Client: Which surface of the Planctomycetaceae ryanodine receptor Ryr does my antibody Fv cover?

Target: MKTYTPDPIDTSHIKLPTETLDLLEQLAANNHDVWARQRIQDGWTYGPKRDDDKKANPCLVPYNDLPESEKEYDRNTANEVLKAIVALGYRIEK

Starting design: VH: QVQLVQSGAEVKKPGASVKVSCKASGYTFTDFKINWMRQAPGQGLEWMGWIDAKDGETKYADKFQGRVTFTLDTSISTAYMELSRLRSDDTAVYYCARQTKNYGLLLFWGQGTLVTVSS VL: DVVMTQSPLSLPVTLGQPASISCRSSQSLVKEDGHTLLHWYLQKPGQSPQLLIYKVSDRSSGVPDRFSGSGSGTDFTLKISRVEAEDVGVYYCMQRTHDPLTFGQGTKLEIK

Structure prediction before any mutation:
């Protein structure tokens, strides 16, 4: 059986300006809301424990009410997207 | 480019009040908290509190509760700090700083406003 | 309130030599979610404070790599591998793990 080994874009040499921390938080919150909207459209509701049969998920709350560990997952994903954009030769400008 | 520009230096007598302005640019003013700090001559930094530009919610450090008031004029992207019943030990440089949305960083600071309280 | 204690408070250093500044907190700065919100600022003479290091060890953009931060729990260190004339100023640690935020007393770095 082949083991899946993830191989994301190498972003180890990319350093983003510190002010992108604000953009990062906005993108993390947006990513959560996009995910939550789709779940709600698919019939999911809040429940204190994940239950796939009942379509209940404890993360169907506003971003600011998520545990910090869940927010950090979204932050890390958004950070790697921003770094990958730069690594692929683009610039990020306001 | 986020920028915070504060009002100019002030000289006040004991018992008076001072109001320092902090005009923000380069970002959506109502999305962020503004923190206020002060620094007495030769001394360290002291946190005074914050105001949330979204809704005007405030938090004041216990030491300043009852003497300090933070306000906003969102039409000109400006935060204000008013300190009343001034004493000579309120002589300090007063700073505003915008808090980042994550990790509570004070990344962007105003240039500071010297307030001198003397008889 | 969390008390932040810096050592030394005065740090004369010869140009080109290393410098080390200690910051100790009265409570652990590690939150249950794993974050440690300990930050370092430099205030150069006549200037506003500027962010050097955030989250213990992450350098702010534009900060030379001769600056490094380390530590955990209650004990934190800022190191400068080779002091330059532009490094003169007062260094502050600040914690944001607990409300209210609190600063250390500052460490004044001078060239002797």
């Amino acid at each position: 059986m082949k083991t899946y080994t993830p191989d994301p874009i190498d972003t180890s040499h990319i350093k983003l300006p510190t002010e992108t921390l604000d953009l990062l938080e906005q993108l993390a919150a947006n990513n959560h809301d996009v995910w939550a909207r789709q779940r709600i459209q698919d019939g999911w509701t809040y429940g204190p424990k994940r239950d796939d049969d009942k379509k209940a998920n404890p993360c169907l709350v506003p971003y600011n009410d998520l545990p910090e560990s869940e927010k950090e997952y979204d932050r890390n994903t958004a950070n790697e997207v921003l770094k990958a954009i730069v690594a692929l030769g683009y610039r990020i400008e306001k | 480019q986020v920028q915070l520009v504060q009002s100019g230096a002030e000289v006040k007598k004991p018992g008076a009040s001072v109001k320092v302005s902090c005009k923000a640019s380069g970002y959506t003013f109502t999305d962020f908290k503004i923190n206020w700090m002060r620094q007495a001559p030769g001394q360290g930094l002291e946190w005074m509190g914050w105001i949330d530009a979204k809704d005007g919610e405030t938090k004041y450090a216990d030491k300043f509760q009852g003497r300090v008031t933070f306000t906003l004029d969102t039409s000109i992207s400006t935060a204000y700090m008013e300190l009343s019943r001034l004493r000579s030990d309120d002589t300090a440089v007063y700073y505003c700083a915008r808090q980042t949305k994550n990790y509570g960083l004070l990344l962007f600071w105003g240039q500071g406003t010297l307030v001198t309280v003397s008889s | 309130d969390v008390v932040m204690t810096q050592s030394p408070l005065s740090l004369p250093v010869t140009l080109g030599q290393p410098a080390s500044i200690s910051c100790r907190s009265s409570q652990s700065l590690v939150k249950e979610d794993g974050h440690t919100l300990l930050h370092w600022y430099l205030q150069k003479p006549g200037q506003s404070p500027q962010l050097l290091i955030y989250k213990v060890s992450d350098r702010s953009s534009g900060v030379p790599d001769r600056f490094s931060g380390s530590g955990s729990g209650t004990d934190f260190t800022l190191k400068i591998s080779r002091v330059e004339a532009e490094d003169v100023g007062v260094y502050y640690c600040m914690q944001r793990t607990h409300d209210p935020l609190t600063f250390g007393q500052g460490t004044k770095l001078e060239i002797k």

Consultant: Mainly an acidic helical face, spanning Thr18 to Gln26 and Glu68 to Arg75, with hydrophobic Leu21 among the charges. All structures and outcomes here are computed, not measured. Binder residues carry HC or LC for heavy or light chain, and unlabelled residues are the target's. Numbering is sequential along each chain.

Client: HC Arg98 forms a salt bridge with Asp22, LC His35 touches Glu68 and hydrogen-bonds to Glu72, and LC Tyr54 rests on Leu21. Is HC Arg98→Asn with LC His35→Leu and LC Tyr54→Pro better, worse or the same as the start?

Consultant: Predicted to be worse, with no reliable pose. Lost polar bonds or a proline in the framework could be responsible.

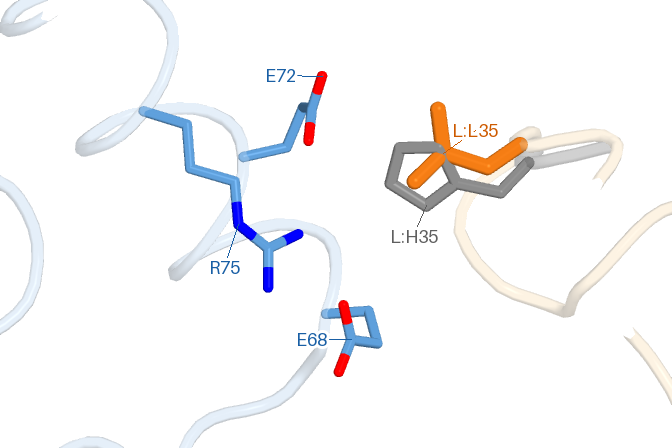
LC His35→Leu laid onto the earlier pose, with the old side chain gray, the new one orange, and target Glu68, Glu72 and Arg75 blue. These views use one predicted model apiece and draw its polar contacts as dashes; the discussion ignores those that don't recur across predictions.

Client: HC Asn102, in CDR-H3, hydrogen-bonds to Leu21's backbone and touches Glu25. I only have budget for improvements. Does HC Asn102→Asp qualify?

Consultant: It doesn't; predicted binding goes down. Its placement is uncertain, but Glu25 probably repels the added negative charge.

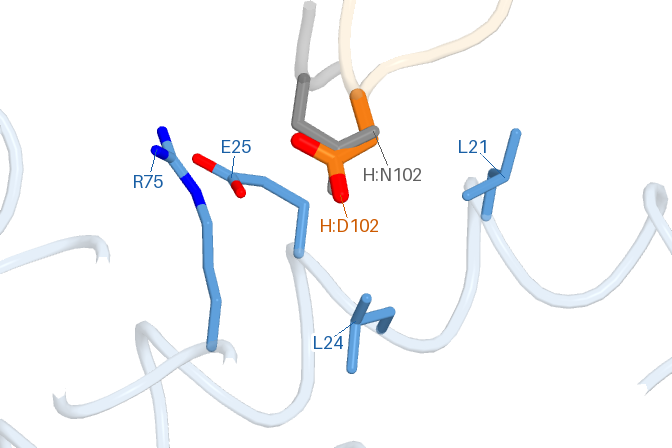
HC Asn102→Asp beside target Leu21, Leu24, Glu25 and Arg75.

Client: HC Thr100, in the same loop, lies against Asp22. Does HC Thr100→Asp compromise binding?

Consultant: Yes, it is expected to. No dependable pose emerges, though this again seems to set one carboxylate against another.

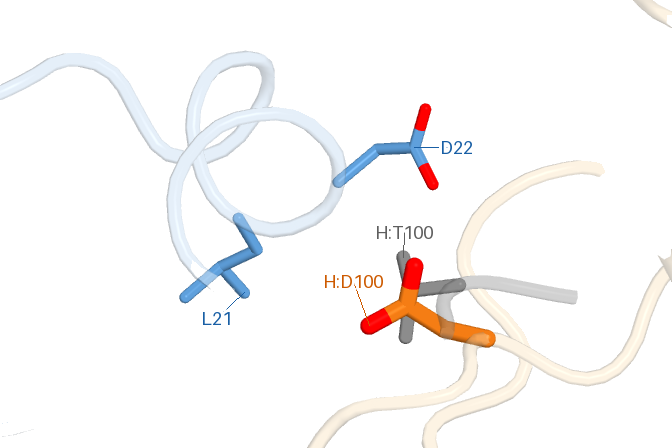
HC Thr100→Asp beside target Leu21 and Asp22.

Client: HC Tyr103 touches Leu21 and hydrogen-bonds to Glu72. Predict the consequence of HC Tyr103→Trp for target engagement.

Consultant: Probably weaker engagement. The new contacts are unresolved, but tryptophan is bulkier and lacks the hydroxyl that likely suits Glu72.

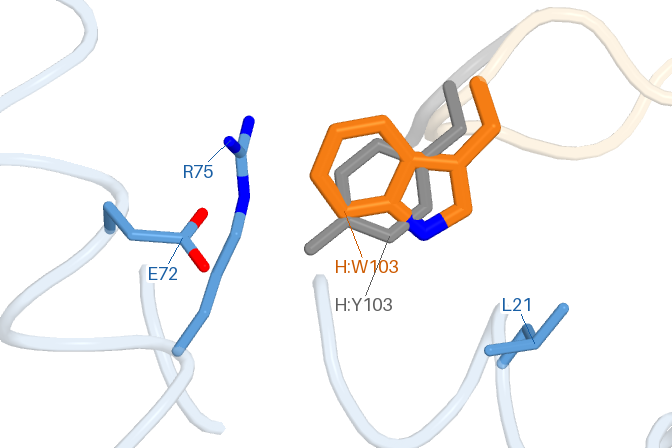
HC Tyr103→Trp beside target Leu21, Glu72 and Arg75.

Client: HC Phe32, in CDR-H1, leans on Asp22. What's the likely effect of HC Phe32→Pro?

Consultant: Likely a loss in binding. There is no trustworthy pose, but losing the ring's broad packing surface may be the cause.

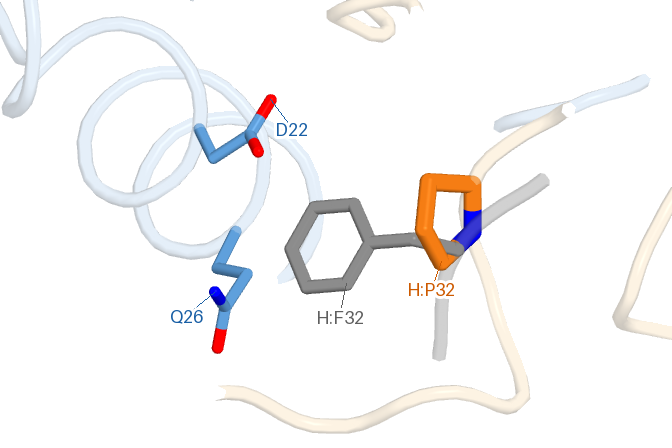
HC Phe32→Pro beside target Asp22 and Gln26.

Client: LC Arg59, in CDR-L2, makes a backbone hydrogen bond to Lys15. Could LC Arg59→Gln cost the binder some grip?

Consultant: No, the predicted grip tightens, and this becomes the running best. The glutamine hydrogen-bonds to Lys15, and LC Ser60 gains a backbone bond to it. Removing a positive charge near lysine may help.

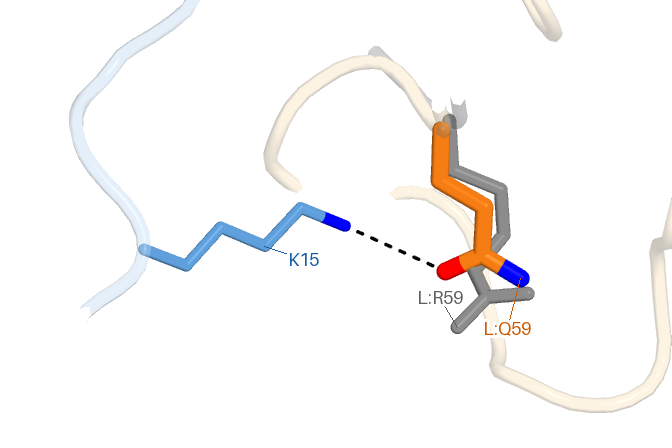
LC Arg59→Gln beside target Lys15.

Client: HC Lys101 bonds to Asp22 through its backbone and touches Asp22, Glu25 and Gln26. HC Asn102 now hydrogen-bonds to Leu21's backbone and Glu25, while LC Tyr54 meets Leu21. Is HC Lys101→Asn with HC Asn102→Phe and LC Tyr54→Met better, worse or the same as the running best?

Consultant: Worse, by prediction, and its position on the target is unclear. Packing around Leu21 may suffer, but no substitution can be singled out.

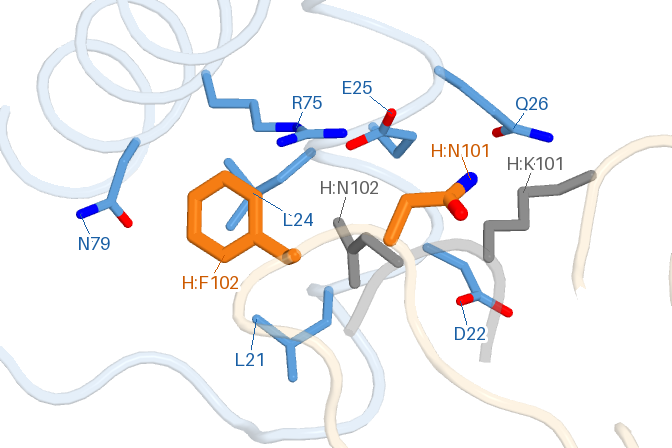
HC Asn102→Phe and HC Lys101→Asn near target Leu21, Asp22, Glu25 and Gln26.

Client: HC Leu105, in CDR-H3, only grazes Leu21. Does HC Leu105→Ile earn a place in my budget?

Consultant: It does; computed binding goes up, and the substitution is carried forward. Isoleucine's contact with Leu21 is just as marginal, so the contacts don't explain the gain.

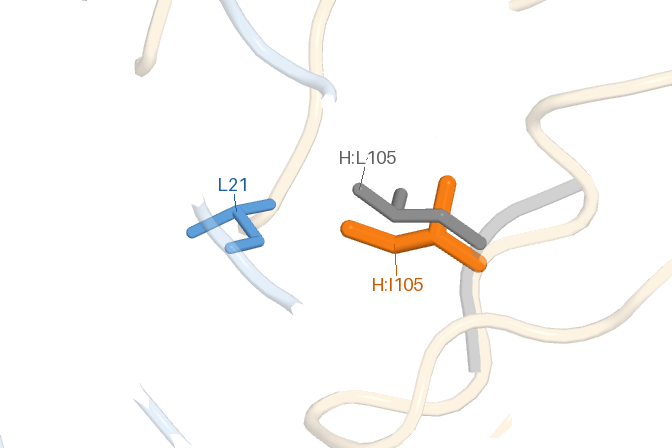
HC Leu105→Ile beside target Leu21.

Client: HC Lys101 contacts Asp22, Glu25 and Gln26, HC Asn102 bonds to Leu21 and Glu25, and LC Gln59 bonds to Lys15. Do HC Lys101→Leu, HC Asn102→Leu and LC Gln59→Arg together compromise binding?

Consultant: No, it's a predicted improvement and the new running best. HC Leu101 keeps the backbone bond and lies along Asp22, Glu25 and Gln26. HC Leu102 trades hydrogen bonds for packing against Leu24, Glu25 and Arg75, and LC Arg59 resumes its backbone bond to Lys15. HC Tyr103 gains contact with Leu21 but loses its Glu72 bond, while LC Tyr54 reaches Thr18. Leucine may suit the carbon stems of these polar side chains, though the credit can't be divided.

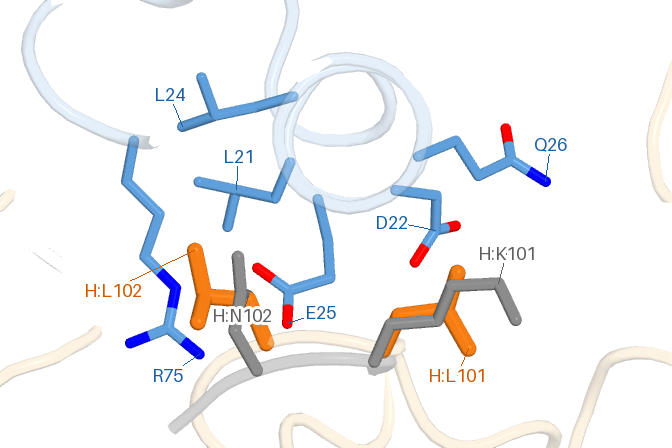
HC Lys101→Leu and HC Asn102→Leu near target Asp22, Leu24, Glu25, Gln26 and Arg75.

Client: HC Arg98 pairs with Asp22, HC Leu101 covers Asp22, Glu25 and Gln26, and LC Tyr54 touches Thr18 and Leu21. Predict engagement with HC Arg98→Pro, HC Leu101→Tyr and LC Tyr54→Ile.

Consultant: Probably far weaker, with no settled pose. Proline cannot form the salt bridge and may distort CDR-H3, but the other substitutions could contribute.

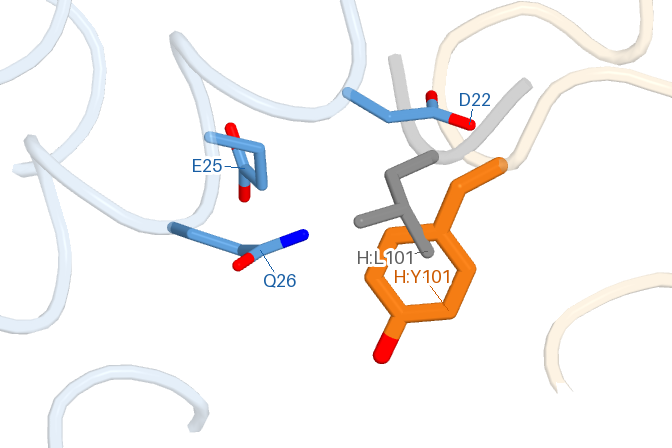
HC Leu101→Tyr beside target Asp22, Glu25 and Gln26.

Client: LC Arg59 again holds Lys15 through a backbone bond. What's the likely effect of LC Arg59→Gln now?

Consultant: Likely no real change, so arginine stays. Glutamine keeps that bond and adds another to Lys15, yet its earlier advantage apparently depends on the surrounding sequence.

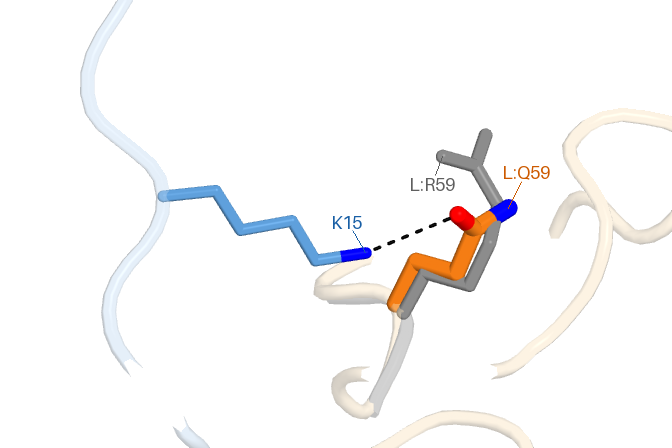
LC Arg59→Gln beside target Lys15.

Client: HC Leu107 touches Thr18 and Glu19, HC Arg98 pairs with Asp22, and LC Tyr54 meets Thr18 and Leu21. Could HC Arg98→Tyr, HC Leu107→Gly and LC Tyr54→Phe cost some grip?

Consultant: Yes, the modelled grip loosens greatly. The variant can't be placed reliably, but it plausibly suffers from losing both the salt bridge and the leucine's packing.

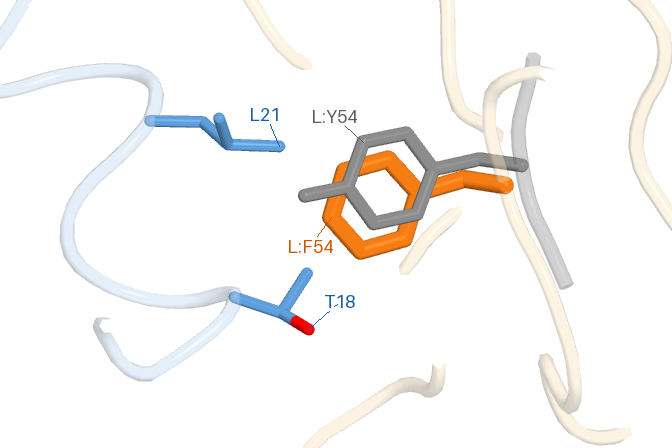
LC Tyr54→Phe beside target Thr18 and Leu21.

Client: HC Gly26, in CDR-H1, makes a backbone bond to Lys94, HC Leu101 covers Asp22, Glu25 and Gln26, and HC Phe108 rests on Glu19. How does HC Gly26→Asp with HC Leu101→Ile and HC Phe108→Ala compare with the running best?

Consultant: Far worse in the predictions. The backbone bonds to Lys94 and Asp22 survive, but HC Ile101 packs only against Glu25, and HC Ala108 makes no lasting contact. Reduced packing is the likely cause.

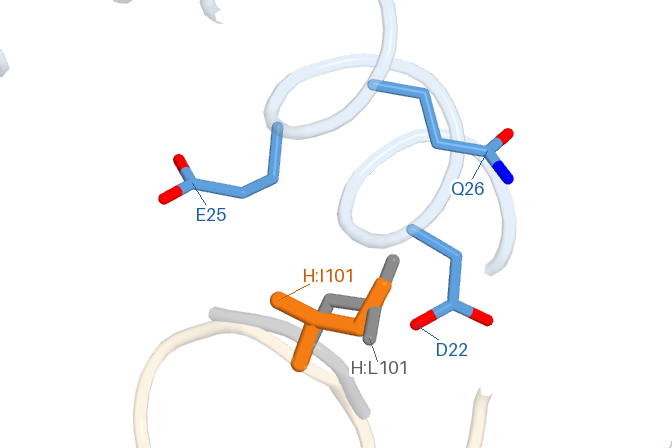
HC Leu101→Ile beside target Asp22, Glu25 and Gln26.

Client: Alongside HC Leu101 on Asp22, Glu25 and Gln26, HC Leu102 touches Leu24, Glu25 and Arg75, and HC Leu107 touches Thr18 and Glu19. Does HC Leu101→Asn with HC Leu102→Tyr and HC Leu107→Lys qualify for my budget?

Consultant: It doesn't; predicted binding falls sharply, leaving no credible pose. Replacing these leucines together probably spoils the loop's fit against the helix.

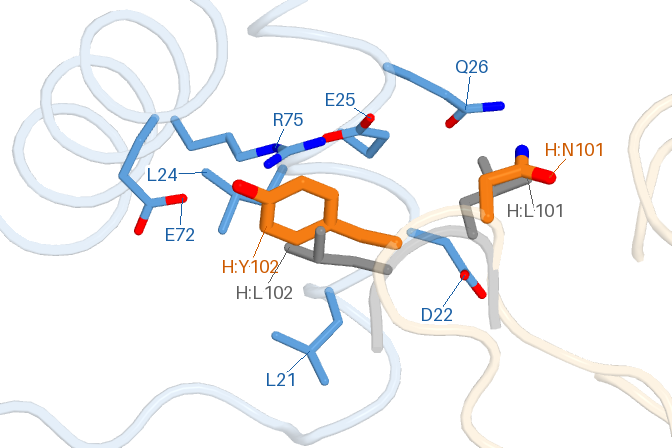
HC Leu102→Tyr and HC Leu101→Asn laid onto the earlier pose, near target Asp22, Leu24, Glu25, Gln26 and Arg75.

Client: HC Phe32 still leans on Asp22. Predict the consequence of HC Phe32→Arg.

Consultant: Probably weaker engagement. Arginine keeps contact with Asp22 and adds a salt bridge, and HC Leu102 reaches Leu21, so the contacts don't account for it. As with proline, the missing ring may matter.

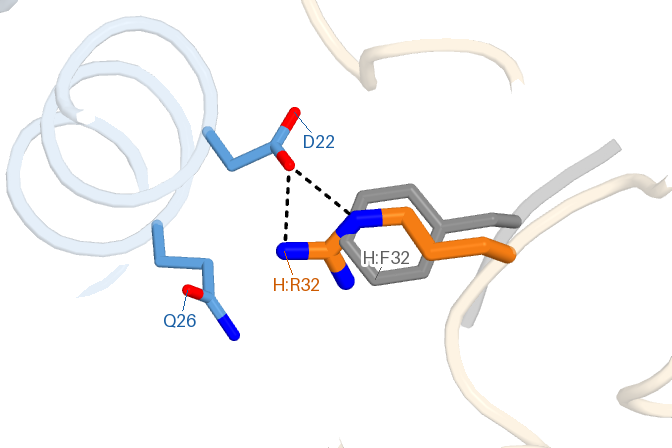
HC Phe32→Arg beside target Asp22 and Gln26.

Client: In CDR-L1, LC Asp33 sits near the like-charged Glu68, and LC Gly34 has no consistent contact. HC Leu102 touches Leu24, Glu25 and Arg75. What's the likely effect of HC Leu102→Asn, LC Asp33→Gly and LC Gly34→Ala?

Consultant: Likely a gain in predicted binding, so all are kept. LC Gly33 bonds backbone to backbone with Ser69, and LC Ala34 touches Glu68. HC Asn102 recovers its hydrogen bonds to Leu21's backbone and Glu25, and HC Tyr103 its bond to Glu72, while LC Tyr54 leaves Thr18. Relieved repulsion and restored hydrogen bonds may both contribute.

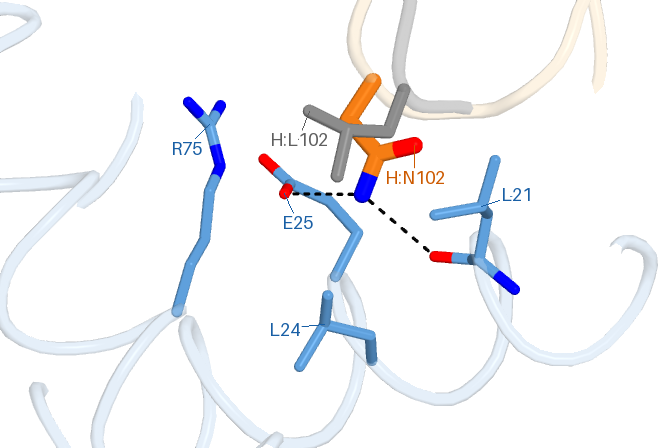
HC Leu102→Asn beside target Leu21, Leu24, Glu25 and Arg75.

Client: Which variant ranks highest overall?

Consultant: That last one: VH: QVQLVQSGAEVKKPGASVKVSCKASGYTFTDFKINWMRQAPGQGLEWMGWIDAKDGETKYADKFQGRVTFTLDTSISTAYMELSRLRSDDTAVYYCARQTLNYGILLFWGQGTLVTVSS VL: DVVMTQSPLSLPVTLGQPASISCRSSQSLVKEGAHTLLHWYLQKPGQSPQLLIYKVSDRSSGVPDRFSGSGSGTDFTLKISRVEAEDVGVYYCMQRTHDPLTFGQGTKLEIK

It differs from the start by HC Lys101→Leu, HC Leu105→Ile, LC Asp33→Gly and LC Gly34→Ala. Its predicted binding is far better, with moderate confidence in the modelled interface.

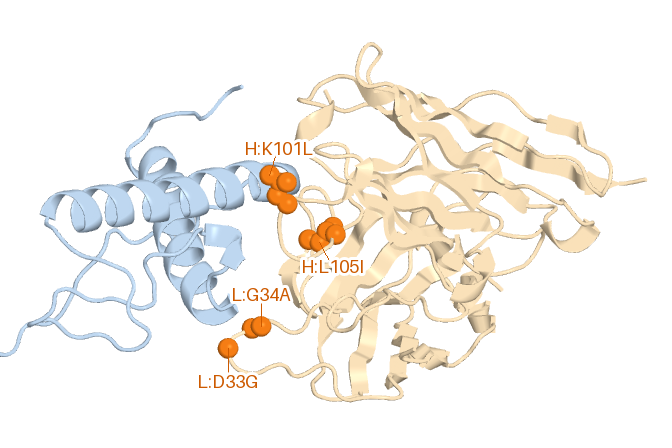
The whole final complex, with the target pale blue, the binder pale orange and side chains that differ from the start as orange spheres.

Client: So what does this target want from a binder?

Consultant: Around Asp22, the predictions favor a positive HC Arg98, an aromatic HC Phe32 and a nonpolar HC Leu101. They favor neutral hydrogen-bond donors at HC Asn102 for Leu21's backbone and Glu25, at HC Tyr103 and LC His35 for Glu72, and at LC Ser60 and LC Ser61 for Thr18. Bulky HC Leu107, HC Phe108 and LC Tyr54 cover Thr18, Glu19 and Leu21, with isoleucine preferred at HC 105 and small, uncharged residues near Glu68. The serines are never varied, and many other positions change only in combination, so those preferences are less certain.

The predictions argue against acidic side chains at HC 100 and HC 102, tryptophan at HC 103, and stripping away packing residues. Even on this acidic face, they favor the ring at HC 32 over an extra salt bridge.